A binder for the bacterial ATP synthase epsilon chain faces a problem of mixed chemistry. At the site considered here, β-strands display hydrophobic side chains among hydroxyls, amides and backbone polar groups, beside a helix bearing aromatic rings. Covering such a surface sheds water from nonpolar and polar atoms alike.

The target sequence is: MSLSPTFKLNIRTPDQKIYENEARSISLNSDDGQMQIFANHASLTTSITFSKIVVTEENVEEIFMVRNGMLFINNQENTAILLALYCQKQSEVSHQTSKEYLEFLEKQLHDGSDLSEFQILYLEGEKLAVEQQLVGMGNNPLAK

The starting design, a helical minibinder of 70 residues, is: SMNFTILLITIFRIFALIKKAIKKGTDKKAELAKKQNAFEKAVKESKLDEETKQLFLAILQIIRDIIANN

Backbone model:
């Protein structure tokens, strides 16, 4: 039996638990650069403005789009936790819908009255991340 | 609940400040400790379930360890 070692991966957003399973690897483009994480990886903390996240299991790939998250690796527990404001399967994301969302964010920032400091930080963070998402998707003309 | 979102944005900002201070080689430990203590209080006083509170506190401890080692 030539099974690769695994680690426990949890991906969570404010609204739901996106993923909780044993993973062989997770690949991402964090704010610190492109990286791939395997079982028993050294402890690590990194932030993610926008990334395609590729999670591999034995013979299965799951691909997510993540905005405004943080990845935490705990070596002692052999676990990884990804907390994100947004996470969705790549197959469920469209370029046109993402463009419309960016326009909405821009309108809220320009037209919004009585926005709290928290709301401004949230909207600006989403705008930056969606801009990065759209740049990545713009190199794939089949992405809708 | 907004409590999860607020706490996540807050710890994201604390982490960004720590990275900036480390990159510049500036010692902001006292200022960052104040923000970390305020965050810890906010987690403990939140309406989040206990498992979620412990998740944020564990993450905060990792961040504190990063500061202590730099």
């Amino acid at each position: 039996m030539s099974l690769s070692p695994t680690f426990k991966l949890n991906i969570r957003t404010p609204d739901q638990k996106i993923y909780e399973n044993e993973a062989r690897s997770i690949s991402l483009n964090s704010d610190d650069g492109q990286m791939q994480i395997f079982a028993n990886h050294a402890s690590l903390t990194t932030s993610i403005t926008f990334s395609k996240i590729v999670v591999t299991e034995e013979n299965v790939e799951e691909i997510f789009m993540v905005r405004n998250g943080m990845l935490f690796i705990n070596n002692q527990e052999n676990t990884a936790i990804l907390l994100a404001l947004y996470c969705q399967k790549q197959s469920e994301v469209s370029h046109q819908t993402s463009k419309e969302y960016l326009e909405f964010l821009e309108k809220q920032l320009h037209d919004g009255s009585d926005l709290s400091e928290f709301q401004i930080l949230y909207l600006e963070g989403e705008k930056l991340a969606v801009e990065q998402q759209l740049v990545g998707m713009g190199n794939n003309p089949l992405a809708k | 609940s907004m409590n999860f979102t607020i706490l996540l944005i807050t710890i994201f900002r604390i982490f960004a400040l720590i990275k900036k201070a480390i990159k510049k080689g500036t010692d902001k430990k006292a200022e960052l400790a104040k923000k970390q203590n305020a965050f810890e209080k906010a987690v403990k006083e939140s309406k989040l379930d206990e498992e979620t509170k412990q998740l944020f506190l564990a993450i905060l401890q990792i961040i504190r360890d990063i500061i202590a080692n730099n």

All complexes described here are computed models, and the binding outcomes are predictions drawn from them. Substitutions always refer to the binder, and each mutant is made from and compared with the running best, initially the starting design.

F4Q/I6F alters the binder's first helix, where F4 rests on target T13 and P14, and I6 on target F118. Computed binding goes down sharply, and no reliable pose emerges. Loss of the ring at position 4 or crowding at position 6 could be responsible.

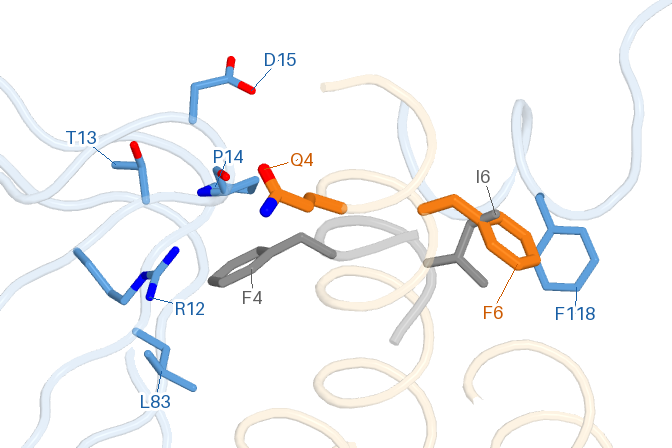
F4Q/I6F is shown near target T13, P14 and F118, with old side chains gray, new ones orange and target residues blue. Dashes in these pictures mark polar contacts in a single prediction; the text goes by what most predictions agree on, which may be fewer bonds.

R13P/I59V replaces an arginine lying against target L121 and a third-helix isoleucine touching target F72 and L83. Predicted binding is essentially unchanged. The proline makes no lasting contact and the valine meets target F72 and I81, while binder I62, I63 and I66 gain packing that may offset the losses.

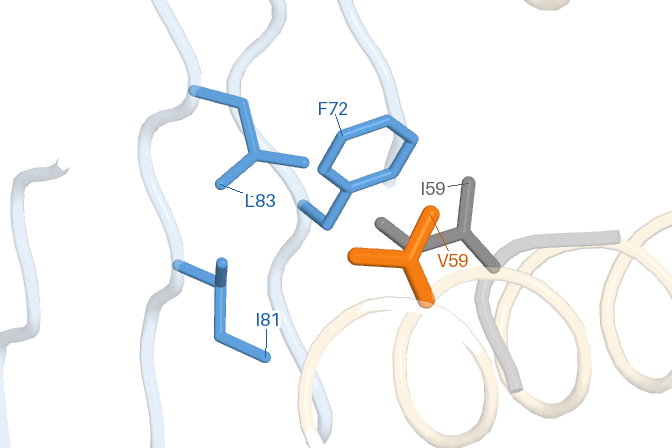
I59V is shown beside target F72, I81 and L83.

In L8K/K19R, the original leucine sits on target strand residues L83, A84 and L85, and the original lysine forms a salt bridge with target D32. The mutant underperforms in silico and cannot be placed with confidence. Burying a charge at position 8 is a likelier cause than the conservative exchange at 19.

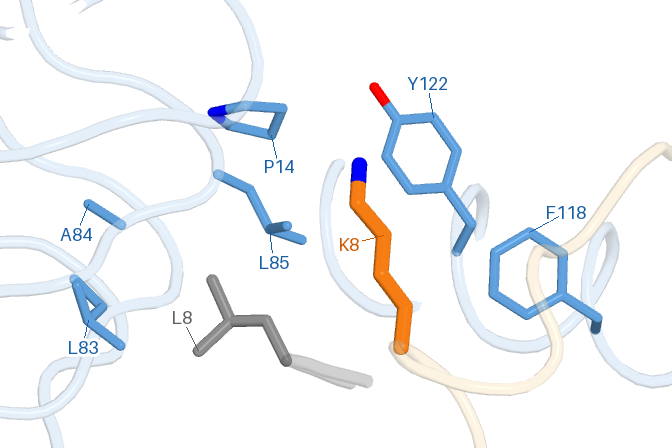
L8K is overlaid on the earlier design's pose, near target L83, A84 and L85.

L8I exchanges the same leucine on target L83, A84 and L85 for its β-branched isomer. Computed binding holds level. The isoleucine touches target P14 and L85, suggesting that this patch accepts more than one aliphatic shape.

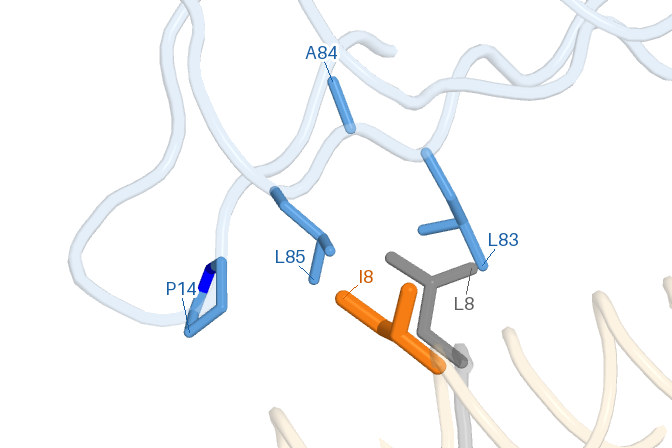
L8I appears with target P14, L83, A84 and L85.

I62Q changes a third-helix residue that only grazes target T45. The mutant is predicted to bind far better and becomes the running best. The glutamine hydrogen-bonds to target T45 and to the backbone of target L44 and I73. A polar side chain probably suits these groups better than a hydrocarbon, which offers them no partner.

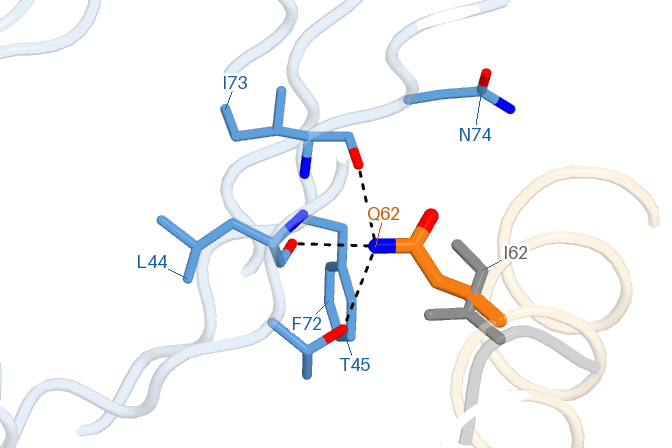
I62Q is drawn among target L44, T45, F72, I73 and N74.

S1L replaces the N-terminal serine, whose backbone hydrogen-bonds to target P14 and D15. The substitution is expected to hurt. The leucine merely brushes those residues, and binder F12 loses contact with target G69. Since the lost bonds involve the backbone, the larger side chain may act by displacing the terminus.

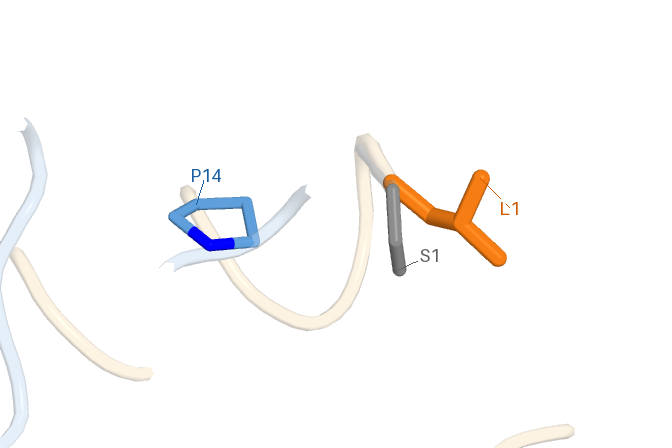
S1L is shown next to target P14.

I6Q/F12M changes the isoleucine on target F118 and a phenylalanine covering target S47, G69 and M70. The pair outperforms the running best in silico and is carried forward with I62Q. Binder Q6 still meets target F118, now joined by binder M2, and M12 lies across target N68, G69 and M70. Flexible methionine may follow the strand better than a rigid ring, although neither substitution can be credited alone.

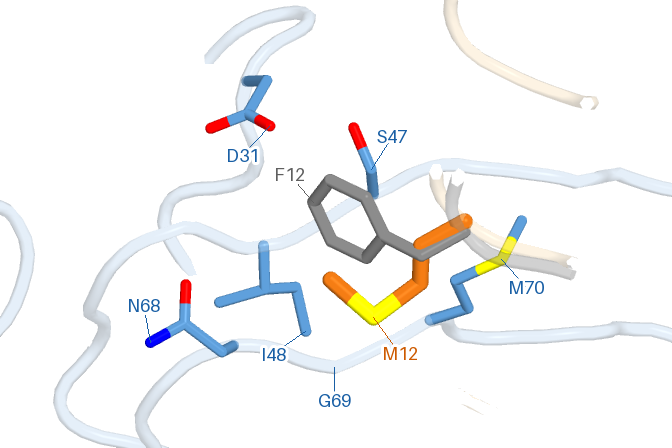
F12M appears with target S47, N68, G69 and M70.

F15Y adds a hydroxyl to the ring spanning target T45, T46, S47 and M70. The mutant ties with the running best in silico. The tyrosine hydrogen-bonds to the backbone of target T45 but leaves T46, and the new bond perhaps only repays the cost of desolvating the hydroxyl.

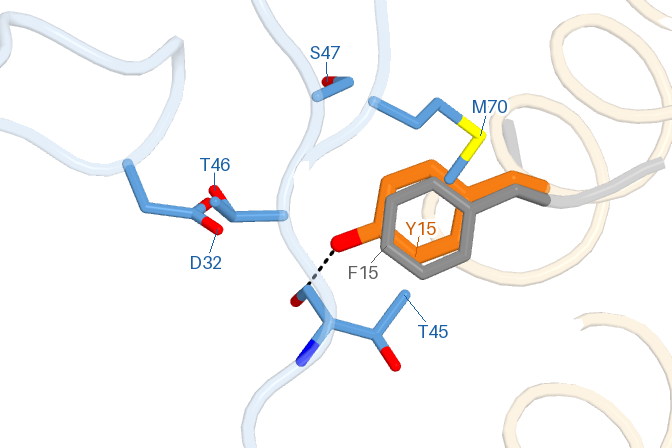
F15Y is shown against target T45, T46, S47 and M70.

I63S replaces an isoleucine in light contact with target T45, M70 and F72. Computed binding goes down. The serine finds no stable partner, and binder F15 loses its packing on target T46 and S47, so hydrophobic bulk at position 63 may help to seat that ring.

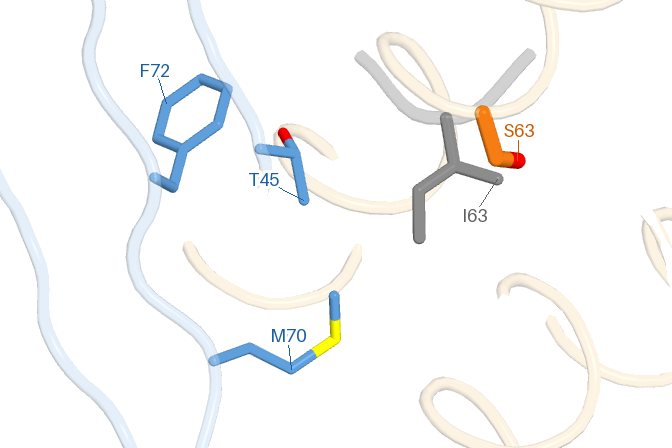
I63S is drawn with target T45, M70 and F72.

Q6T shortens the side chain resting on target F118. It is expected neither to help nor to hurt. The threonine keeps that contact and binder F4 reaches target R12, so glutamine's length seems unnecessary.

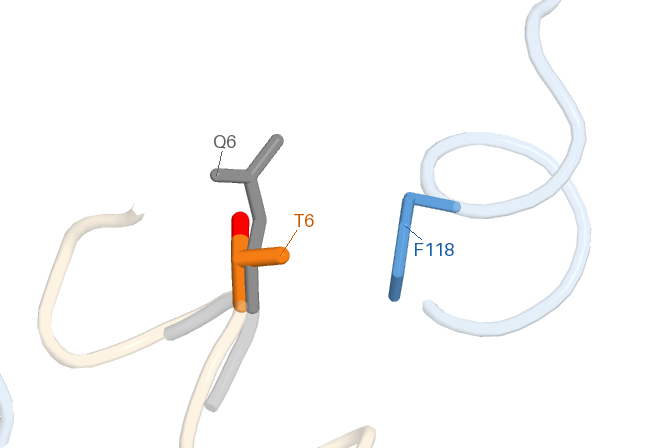
Q6T is shown beside target F118.

K19L removes the charge paired with target D32. Predicted binding stays about the same, although the leucine makes no steady contact. The salt bridge probably contributes little, as is common where water competes for both charges.

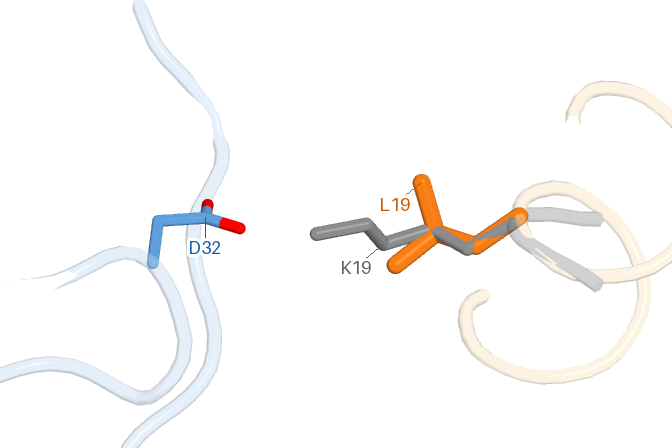
K19L appears near target D32.

L8Y/F56Y replaces the leucine on target L83, A84 and L85 and a phenylalanine that also touches L83. The mutant is inferior by the score. Binder Y8 hydrogen-bonds to the backbone of target N68, M70 and L83, but Y56 disengages, while binder I9 and M12 lose target L85 and G69, respectively. The larger residue at position 8 may displace its neighbours, though the change at 56 could equally be responsible.

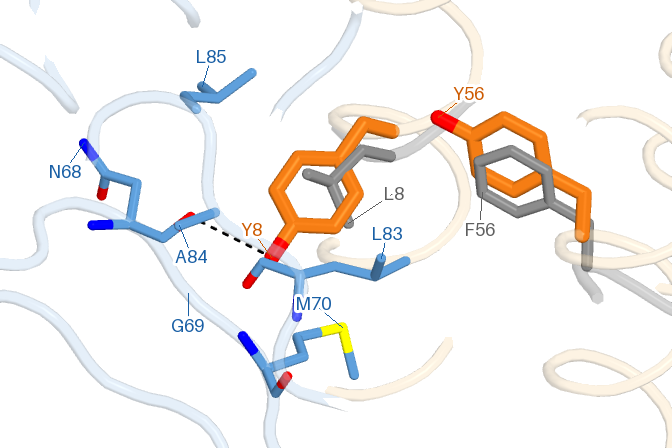
L8Y/F56Y is shown with target N68, M70, L83 and L85.

L8V puts a smaller side chain in place of the leucine on target L83, A84 and L85. Computed binding scarcely moves. The valine retains only target L85, while binder F4 gains target R12. As with isoleucine, aliphatic character appears to matter more than exact fit.

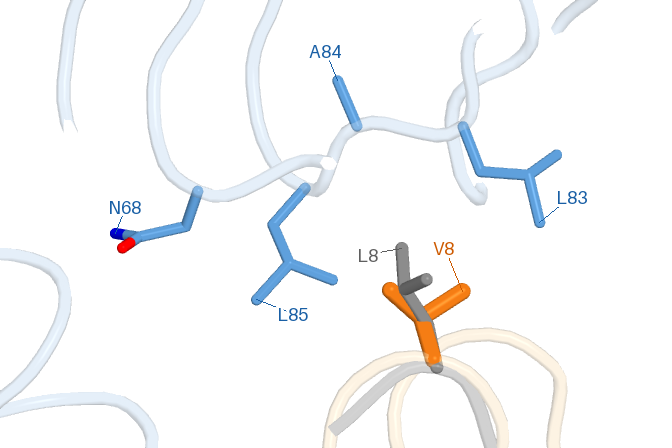
L8V is drawn against target L83, A84 and L85.

I59G removes the side chain lying on target F72 and L83. Computed binding goes up by a large margin, and the substitution joins the running best. The glycine hardly reaches target F72, but binder F4, L8 and I63 gain packing on target R12, M70 and F72, respectively. Binder I9 loses target L85, and binder T52 its hydrogen bond to target R12. Although glycine usually destabilizes helices, removing the branched side chain, which valine would not accomplish, may let the binder settle closer.

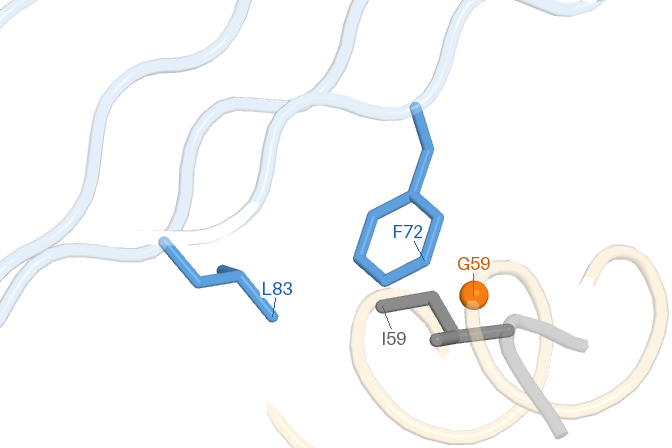
I59G is shown facing target F72 and L83.

Q36E introduces a charge at a second-helix position with no persistent target contact. The prediction is unchanged. The glutamate also stays clear of the target, which presumably explains the result.

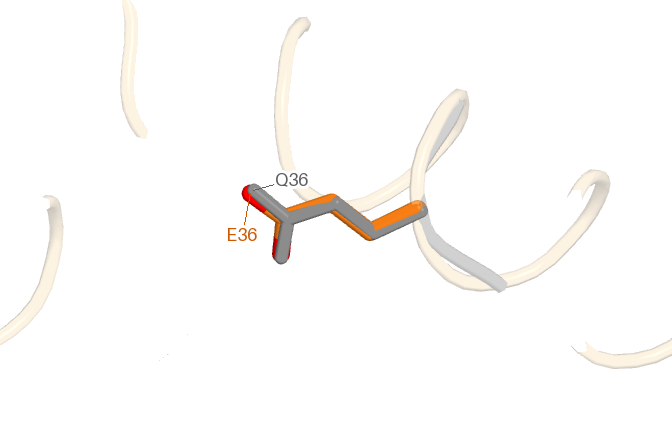
Q36E is shown with no target residue close enough to draw.

T10I replaces a threonine that just reaches target F118. The mutant is predicted to bind about equally well. The isoleucine packs against that ring, but the contact may be too peripheral to matter.

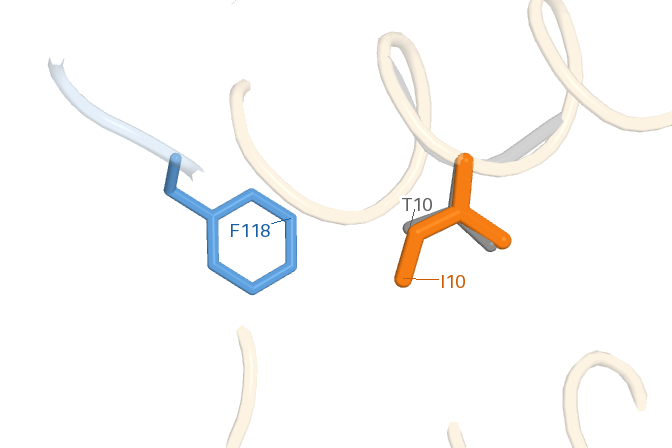
T10I appears beside target F118.

Q62S shortens the glutamine that hydrogen-bonds to target L44, T45 and I73 and lies against target F72 and N74. The mutant is equivalent by the score. Of these contacts, the serine keeps only the packing on F72. The hydrogen bonds thus look dispensable, at least with glycine at 59, and the earlier gain may owe more to removing isoleucine from polar surroundings.

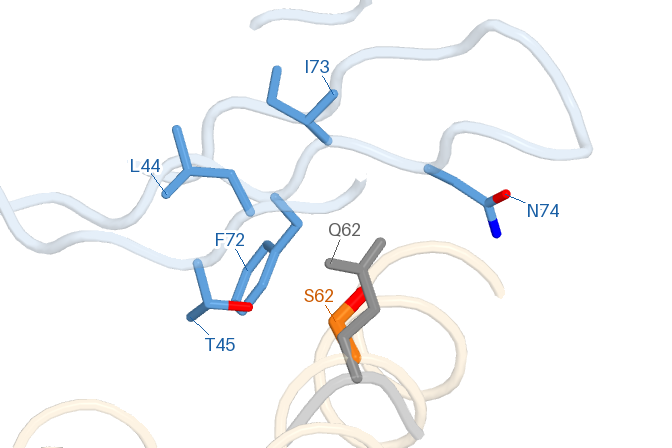
Q62S is drawn among target L44, T45, F72, I73 and N74.

M12N places a short amide where methionine spans target N68, G69 and M70. Computed binding remains level. The asparagine touches only target M70, and the contacts do not explain why this costs so little.

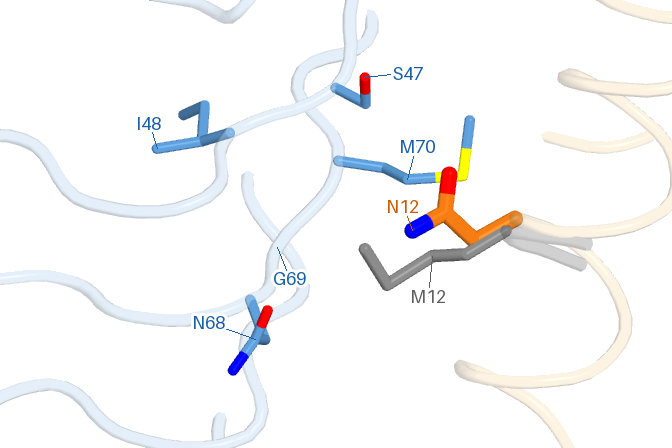
M12N is shown with target N68, G69 and M70.

I63L shifts the branch point of the side chain on target F72. The substitution is expected to be neutral. The leucine skims target T45 and F72, and binder L8 loses target M70. Unlike serine, leucine plausibly preserves enough hydrophobic bulk here.

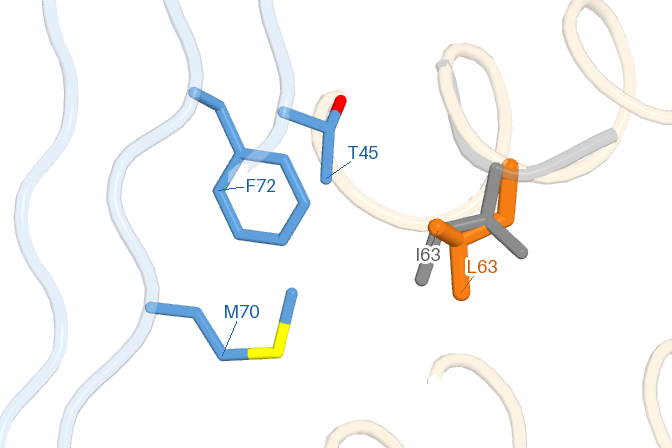
I63L appears with target T45, M70 and F72.

The best design overall carries I6Q/F12M/I59G/I62Q and is predicted to bind far better than the start, with a confidently modelled interface.

Its sequence is: SMNFTQLLITIMRIFALIKKAIKKGTDKKAELAKKQNAFEKAVKESKLDEETKQLFLAGLQQIRDIIANN

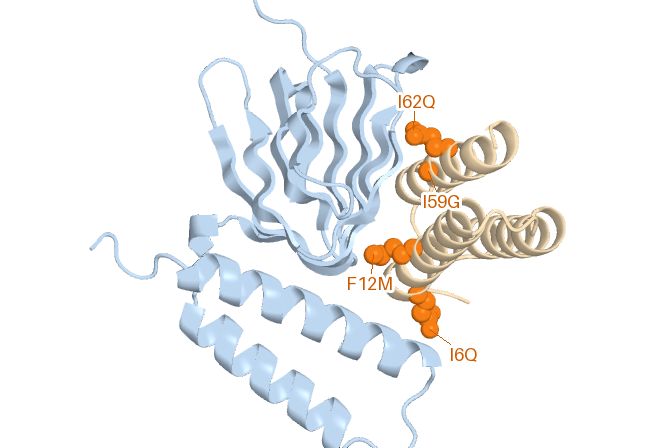
The whole final complex is shown with the target pale blue, the binder pale orange and the side chains that differ from the start as orange spheres.

For this target, the predictions favor a largely hydrophobic first helix that bridges the strands and the aromatic helix. Binder F4 covers target T13 and P14, L8 covers target M70 and L83 to L85, and F15 covers target T45 to S47, while binder T5 and I9 meet target Y122. Position 8 accepts leucine, isoleucine or valine, and position 15 phenylalanine or tyrosine. Glutamine or threonine serves at 6 and methionine or asparagine at 12, whereas the charge at 19 is optional.

On the binder's third helix, where the largest predicted gains arise, the models favor glycine at 59 opposite target F72, a polar residue at 62 and a bulky aliphatic residue at 63. They disfavor serine at 63, leucine at the N-terminus, and the pairs F4Q/I6F, L8K/K19R and L8Y/F56Y, so the cautious choice is to retain binder F4 and F56 and keep charge and aromatic bulk away from position 8.